Side-chain recognition of Immunity protein 51 by a nanobody

The target was Immunity protein 51 from Methylobacteriaceae, possibly a single domain of it: MAAGPSTDRETYAPFILGRSLLLVDPGLTAKAGIFRRRTGWIGNGYDWQSVATTVLTMRHPDMSGRIAFDSSADMFVARGDPADLIILAGAMRTAYHDDGLLTDVLSRAVLD

The starting binder was this nanobody, numbered sequentially rather than by an antibody scheme: EVQLVESGGGLVQAGGSLRLSCVASGIDLSSSATAWYRQPPGNERDWVATIYREEEFYADSVKGRFTVSRDNAKNTLYLQMNSLEPEDTATYYCWDTKNKIWGQGTLVTVSS

Modelled complex:
């Protein structure tokens, strides 16, 4: 990974958490290589939303109906209750920093 | 031409305040997630704060001390920095996620 701007000191880096959970560049496209190994994935905000949906189905199915998404090609955006977003942020951070886990999540997302 | 220009940096004693400005030309800040980053001497750029639509996001180290805001009429992003600490010494940069551009930076030095 090329060196660049960083949110590394933040609990959920590179996701940023306020009333919403966001992933934007430069963190958004830094993992595009993992996505592009698969036909139809490019690592944009919609693709990260698919990761989030899959993680919720796998690990937090009771939350999946409570999370709303507002993503675009340029950003991932999730909205929900603060406690739910904290759980999602932790799960998304874990997937972001573990290429094996991210690969596994993406393999399951194709079925949806 | 698309451009971000920061200003307002300077030398300030610990406990003091500064307000930074980032004037945009050629882009509309209100349609993007726009952020402040800072680069301490000899270090990487660290995320400080982001504003997207009406929502503000802050790094843990600056919560309660810094406020990000935007004046759409002036197409200007602001960072109000209060209770400054020596650890806040850095070059502060404006970043626009939509156009993927940086400003040139403005130096803030906080003396003890």

All structures and binding effects described here were computed, and none was measured.

The first variant, p.Phe57Ile, replaced a ring in the binder's CDR2 loop that rested against target Ile16, Leu17, Gly18, Ser20 and Leu22. It was predicted to bind far more weakly than the starting design, which remained the current lead. No reliable binding arrangement emerged. Isoleucine is also hydrophobic, so the loss suggested that this patch needed the breadth and flatness of a ring.

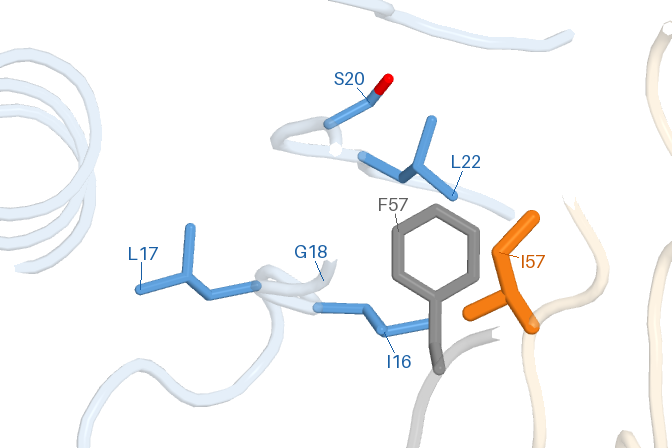
Binder p.Phe57Ile beside target Ile16, Leu17, Gly18, Ser20 and Leu22, with the old side chain gray, the new one orange and target residues blue. Here and below, any dashes link polar atoms that lie close in one sampled model; a bond that most other predictions lack is treated as absent in the text.

In p.Tyr52Asn/p.Phe57Tyr/p.Lys100Gln, the same ring changed along with CDR2 Tyr52, which touched target Leu22 and Met75, and CDR3 Lys100, which formed a salt bridge with target Asp25. A large predicted loss followed, and the binder's placement became uncertain. Removing either nonpolar surface or the positive charge could have contributed.

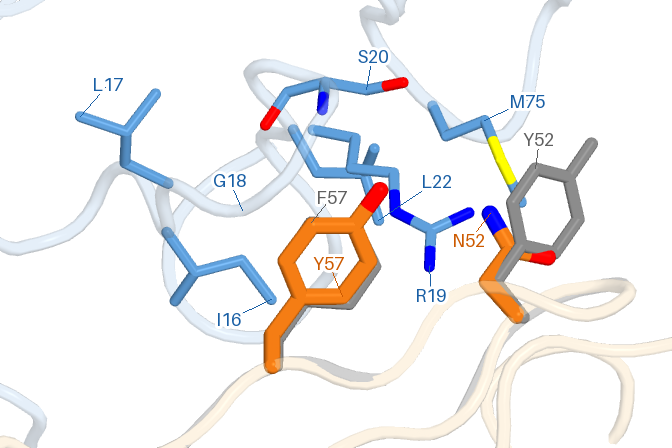
Binder p.Phe57Tyr/p.Tyr52Asn, overlaid on the earlier pose, near target Ile16, Leu22 and Met75.

The variant p.Thr50Ser/p.Tyr52Gly/p.Thr97Val altered binder residues that touched, respectively, target Ile16, the Leu22 and Met75 pair, and Val24. The modelled interaction got much weaker, with no dependable pose. Serine and glycine removed packing surface, while valine put a methyl group in place of a hydroxyl, but their effects could not be separated.

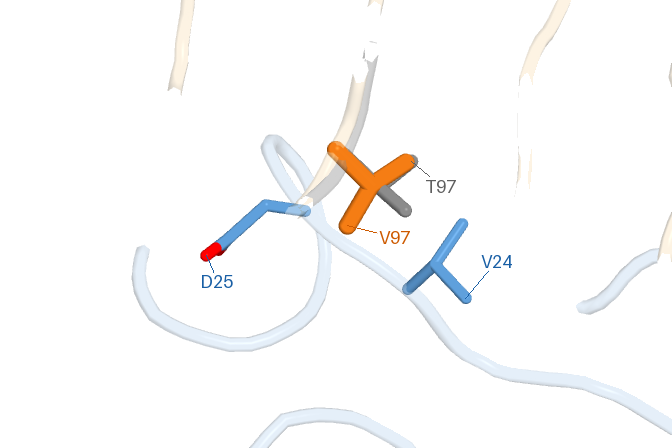
Binder p.Thr97Val, overlaid on the earlier pose, near target Val24 and Asp25.

Next, p.Tyr52Phe/p.Phe57Tyr/p.Thr97Asn changed the two CDR2 rings over the target's Leu22 region and the CDR3 threonine against target Val24. It was predicted to strengthen binding and became the current lead. Binder Phe52 reached target Val77 as well as Leu22 and Met75, and Tyr57 kept the old ring's partners. Asn97 retained Val24 and added hydrogen bonds to the target backbone at Asp25 and Asp74. The pose shifted: binder Tyr37 and Arg45 left target Pro5, and Asp60 replaced Glu44 as the like-charged neighbour of target Asp8. The new hydrogen bonds were a plausible source of the gain, although no substitution was isolated.

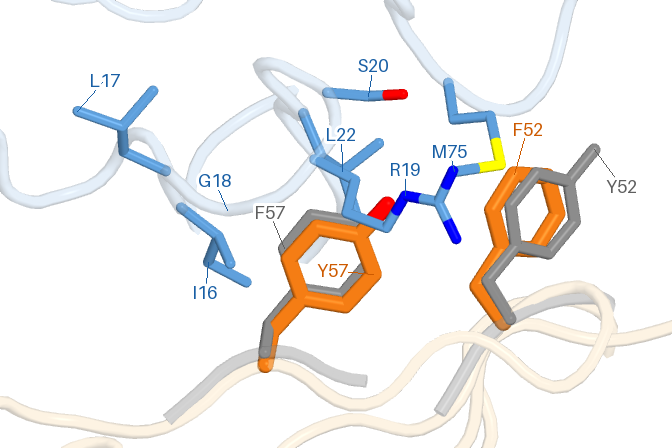
Binder p.Phe57Tyr/p.Tyr52Phe near target Ile16, Gly18, Leu22 and Met75.

On this background, p.Tyr57Met/p.Ala59His/p.Lys100His replaced the ring over target Ile16, a CDR2 alanine with no steady partner, and the lysine paired with target Asp25. It was predicted to weaken binding sharply, and no convincing complex formed. Methionine lacks a flat face and histidine is mostly uncharged at neutral pH, so two contacts may have suffered together.

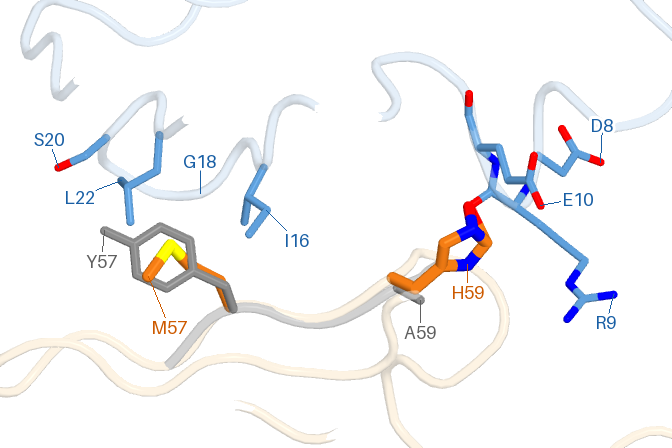
Binder p.Tyr57Met/p.Ala59His near target Arg9, Glu10, Ile16 and Leu22.

The substitutions p.Phe52Tyr/p.Tyr57Ile/p.Lys100Glu affected both rings flanking target Leu22 and the salt bridge to target Asp25. The result was a large predicted loss, with the pose unresolved. Isoleucine at 57 had already fared badly alone, and glutamate at 100 would be expected to repel the aspartate that lysine attracted.

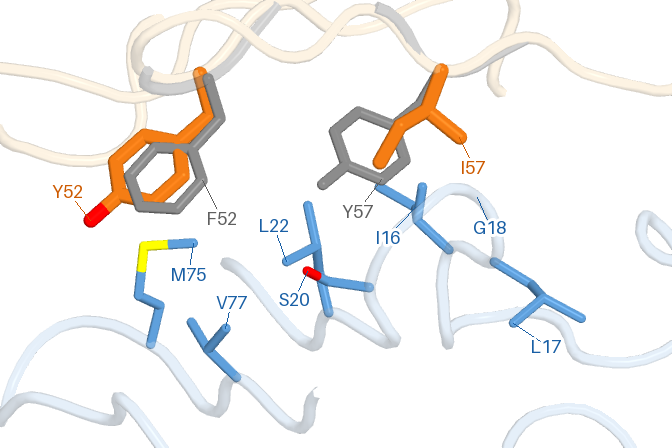
Binder p.Tyr57Ile/p.Phe52Tyr, overlaid on the earlier pose, near target Ile16, Leu22, Met75 and Val77.

With p.Tyr57Phe/p.Asn97Ser/p.Lys98Ser, the binder changed at the ring over target Ile16, at the asparagine bonded to the target backbone, and at a CDR3 lysine lacking a steady contact. Predicted binding became far weaker, and the binder could not be placed reliably. Phenylalanine had served at 57 in the starting design, so suspicion fell on CDR3, where serine might be too short to bridge target Asp25 and Asp74.

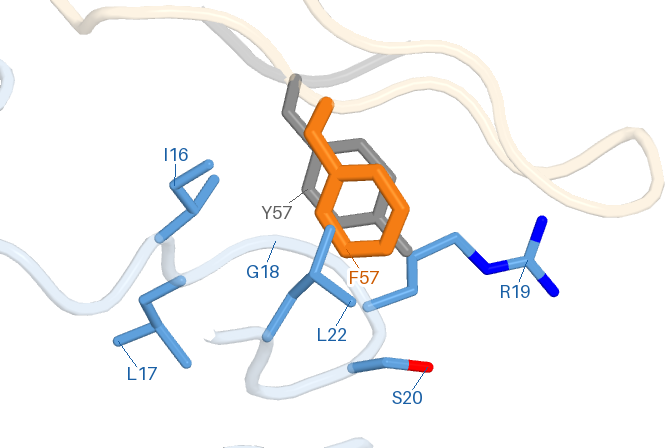
Binder p.Tyr57Phe near target Ile16, Leu17, Gly18, Ser20 and Leu22.

The pair p.Tyr57Gln/p.Asn97Ile replaced that same ring and the asparagine beside target Val24. This variant was predicted to bind much more weakly and had no trustworthy pose. It exchanged an aromatic face for an amide at one site and an amide for hydrocarbon at the other, and either could have been a mismatch.

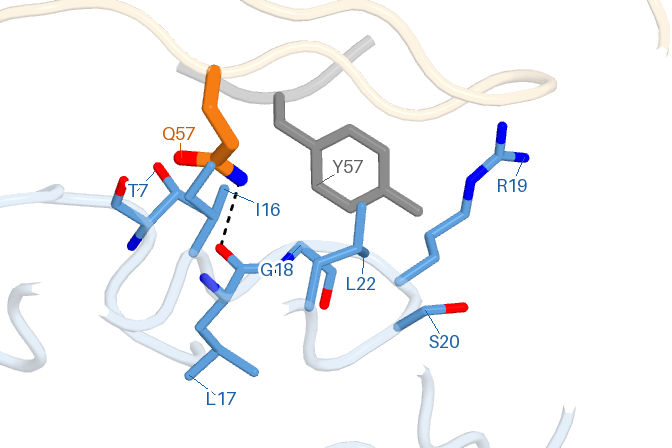
Binder p.Tyr57Gln near target Ile16, Gly18, Ser20 and Leu22.

Three aromatic residues changed in p.Phe52Trp/p.Tyr57Asp/p.Trp95Asn: the two around target Leu22, and CDR3 Trp95, which lay against target Asp25 and Pro26 and hydrogen-bonded to the Asp25 backbone. The modelled interaction weakened greatly, leaving the arrangement in doubt. Aspartate probably suited the largely nonpolar patch poorly, though crowding at 52 or lost packing at 95 could also have mattered.

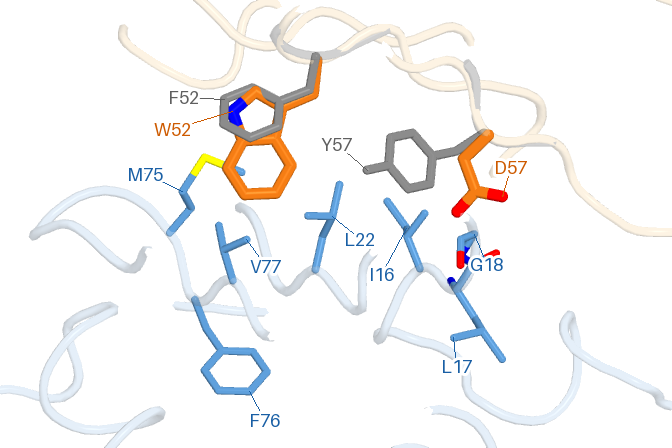
Binder p.Phe52Trp/p.Tyr57Asp, overlaid on the earlier pose, near target Ile16, Leu22, Met75 and Val77.

In p.Glu55Asp/p.Tyr57Asp/p.Asn97Asp, aspartate replaced the ring at 57, the backbone-bonding asparagine, and CDR2 Glu55, which touched target Arg19 and formed a salt bridge with Arg79. A large loss was predicted, with no settled pose. Besides the missing ring, a shorter acid at 55 might not reach the arginine, and an acid at 97 would sit near two target aspartates.

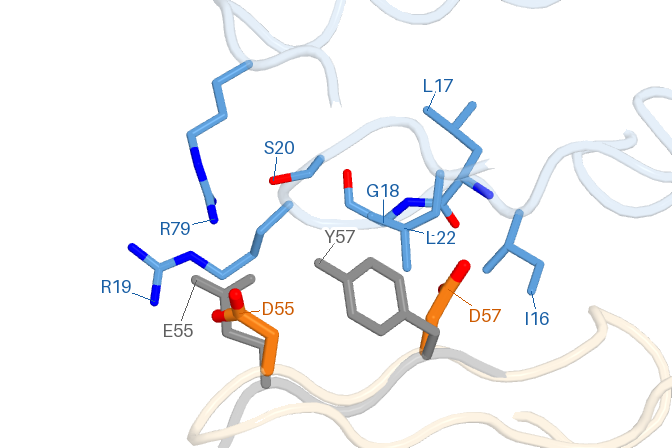
Binder p.Tyr57Asp/p.Glu55Asp, overlaid on the earlier pose, near target Ile16, Arg19, Leu22 and Arg79.

The single substitution p.Thr50Lys changed a CDR2 residue that only grazed target Ile16. It was predicted to weaken binding severely, and no credible complex was obtained. A long, charged side chain probably could not be accommodated among the nonpolar target residues nearby. A position with little contact could evidently still have strict limits.

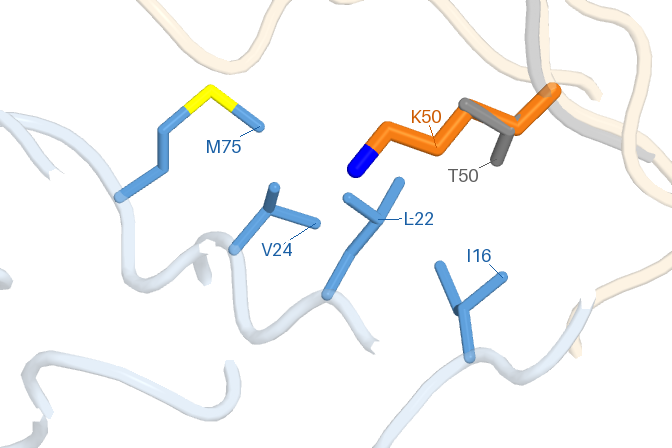
Binder p.Thr50Lys, overlaid on the earlier pose, near target Ile16, Leu22, Val24 and Met75.

The variant p.Phe52Gln/p.Tyr57Phe revisited the ring against target Leu22, Met75 and Val77 and its neighbour over target Ile16. Predicted binding was essentially unchanged, and the current lead was kept. Binder Gln52 touched only Met75, while Phe57 retained every partner. In a shifted pose, binder Trp47 met target Glu10, Glu55 hydrogen-bonded to the target backbone at Arg19 and Ser20, and Asp60 moved away from target Asp8. These adjustments may have offset the lost packing, so a ring at 52 appeared dispensable here.

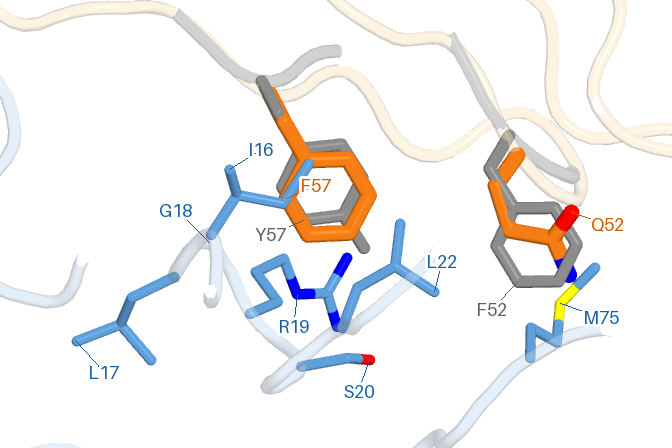
Binder p.Tyr57Phe/p.Phe52Gln near target Ile16, Ser20, Leu22 and Met75.

Tried alone, p.Asn97Ile replaced the amide that touched target Val24 and bonded to the backbone at Asp25 and Asp74. The modelled interaction got far weaker, and the pose became unreliable. Isoleucine's side chain cannot form hydrogen bonds, and its branched bulk may also have fitted poorly. This site seemed to favor a compact polar group despite the neighbouring valine.

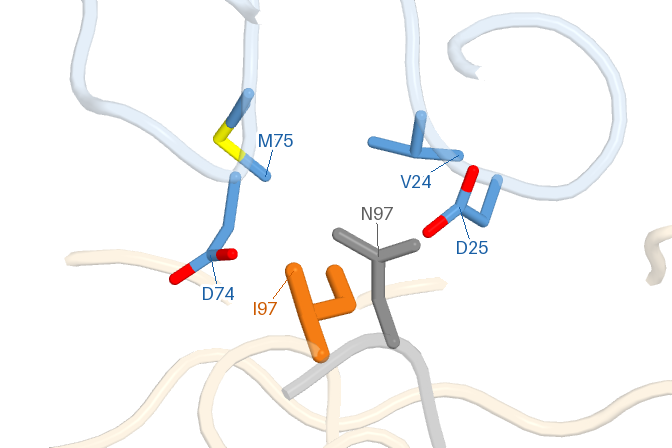
Binder p.Asn97Ile near target Val24, Asp25, Asp74 and Met75.

The substitution p.Phe52Tyr restored the original hydroxyl to the ring facing target Leu22, Met75 and Val77. It made no appreciable predicted difference and was not carried forward. Tyr52 kept Leu22 and Met75 but lost Val77, and binder Arg38 came near the like-charged target Arg9. Phe52 therefore probably contributed little to the earlier gain, strengthening the case for Asn97.

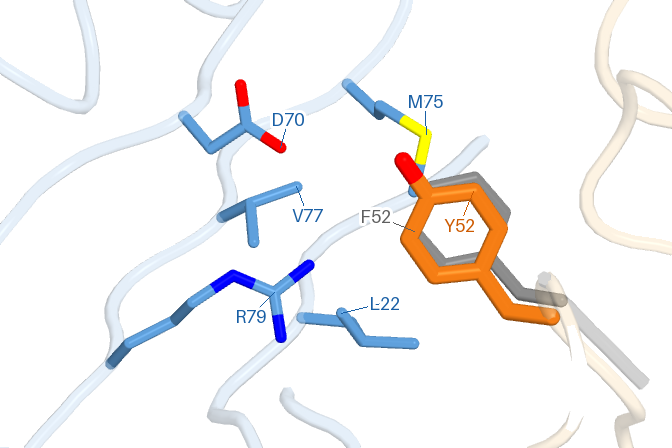
Binder p.Phe52Tyr near target Leu22, Asp70, Met75, Val77 and Arg79.

Another single change, p.Tyr58Ser, replaced a CDR2 residue with no steady target contact. The variant was predicted to bind more tightly and became the current lead. Serine had no steady partner either, so the contacts did not explain the gain.

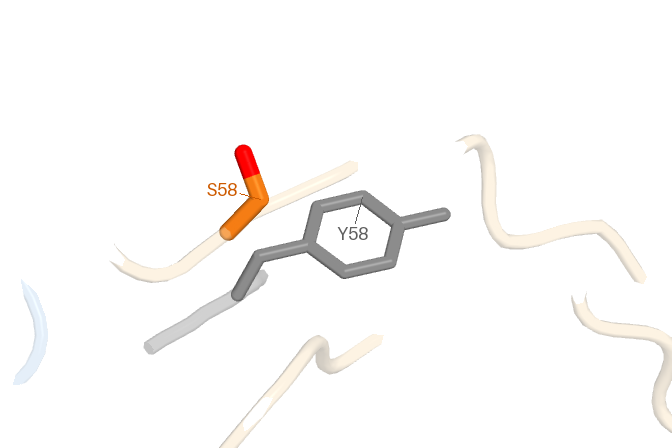
Binder p.Tyr58Ser, with no target residue close enough to be drawn.

In p.Ser31Lys/p.Trp95Met, a CDR1 serine without a steady partner changed together with the tryptophan lying against target Asp25. This brought a predicted gain, and both substitutions entered the current lead. Lys31 made no steady contact, while Met95 still touched Asp25. Binder framework residue Tyr37 now hydrogen-bonded to the target's Asp25 backbone and rested against Pro26. The slimmer methionine may have made room for it, but an effect of Lys31 could not be excluded.

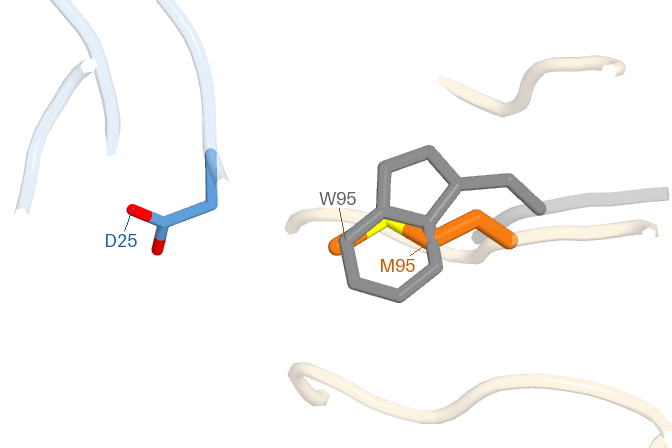
Binder p.Trp95Met near target Asp25.

The variant p.Tyr57Phe/p.Asn97Met/p.Lys98Ser altered three binder residues. Tyr57 covered its usual patch and now hydrogen-bonded to the target's Ser20 backbone, Asn97 held its two backbone bonds, and Lys98 brushed target Asp74. A large predicted loss resulted, without a dependable pose. Since phenylalanine had been tolerated at 57, losing the amide at 97 was the likelier cause, although the other changes may have added to it.

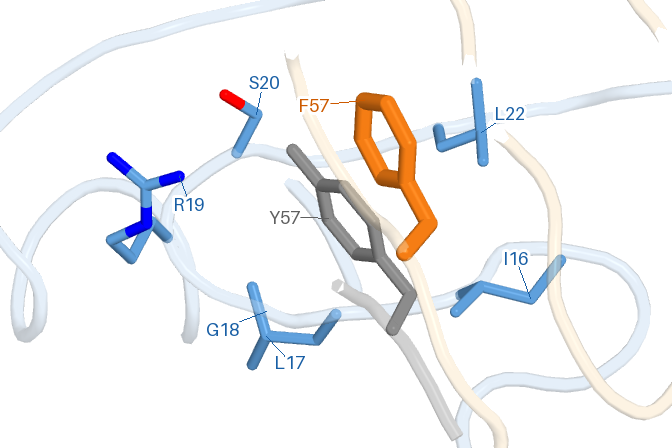
Binder p.Tyr57Phe near target Ile16, Gly18, Ser20 and Leu22.

In p.Glu55Asp/p.Tyr57Thr/p.Lys100Asn, shorter residues replaced the glutamate paired with target Arg79, the ring over target Ile16, and the lysine that bound target Asp25 and the Asp74 backbone. It was predicted to bind far more weakly, and its placement was uncertain. The ring was gone and both salt bridges were probably disrupted, so no single cause could be assigned.

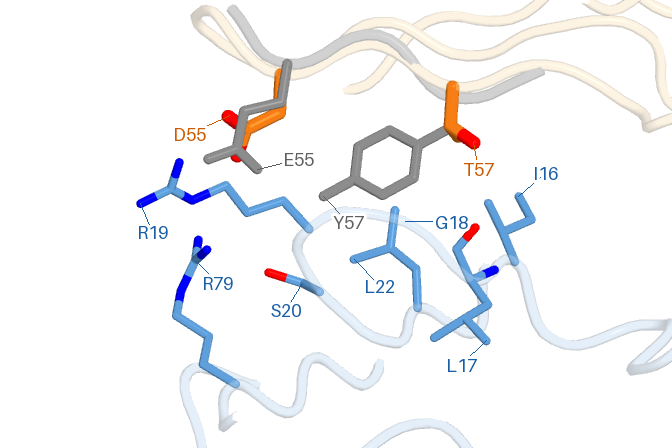
Binder p.Tyr57Thr/p.Glu55Asp, overlaid on the earlier pose, near target Ile16, Arg19, Leu22 and Arg79.

The best design overall carried p.Ser31Lys/p.Tyr52Phe/p.Phe57Tyr/p.Tyr58Ser/p.Trp95Met/p.Thr97Asn. It was predicted to bind far more tightly than the starting nanobody, with a confidently modelled interface.

Its sequence was: EVQLVESGGGLVQAGGSLRLSCVASGIDLSKSATAWYRQPPGNERDWVATIFREEEYSADSVKGRFTVSRDNAKNTLYLQMNSLEPEDTATYYCMDNKNKIWGQGTLVTVSS

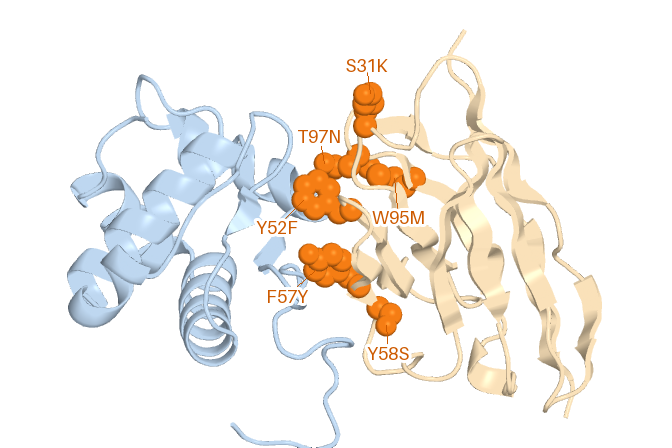
The whole final complex, with the target pale blue, the binder pale orange and side chains that differ from the start as orange spheres.

For this target, the predictions favored two features most clearly. One was a phenylalanine or tyrosine ring at binder position 57, spread over target Ile16, Leu17, Gly18 and Leu22. The other was asparagine at 97, beside target Val24 and bonded to the backbone at Asp25 and Asp74. Position 52, facing target Met75, was more permissive, accepting phenylalanine, tyrosine or, alongside Phe57, glutamine. Serine was favored at 58, as was Met95 together with Lys31, a pairing that brought binder Tyr37 against target Asp25 and Pro26.

Around these sites, the modelled interface paired binder Asp46, Arg53, Glu55 and Lys100 with target Arg9, Asp70, Arg79 and Asp25, respectively, though none of these salt bridges was tested alone. The predictions argued most directly against isoleucine at 57 or 97 and lysine at 50. More tentatively, because they appeared only in combinations, they disfavored other nonaromatic residues at 57, a shorter acid at 55 and loss of the positive charge at 100.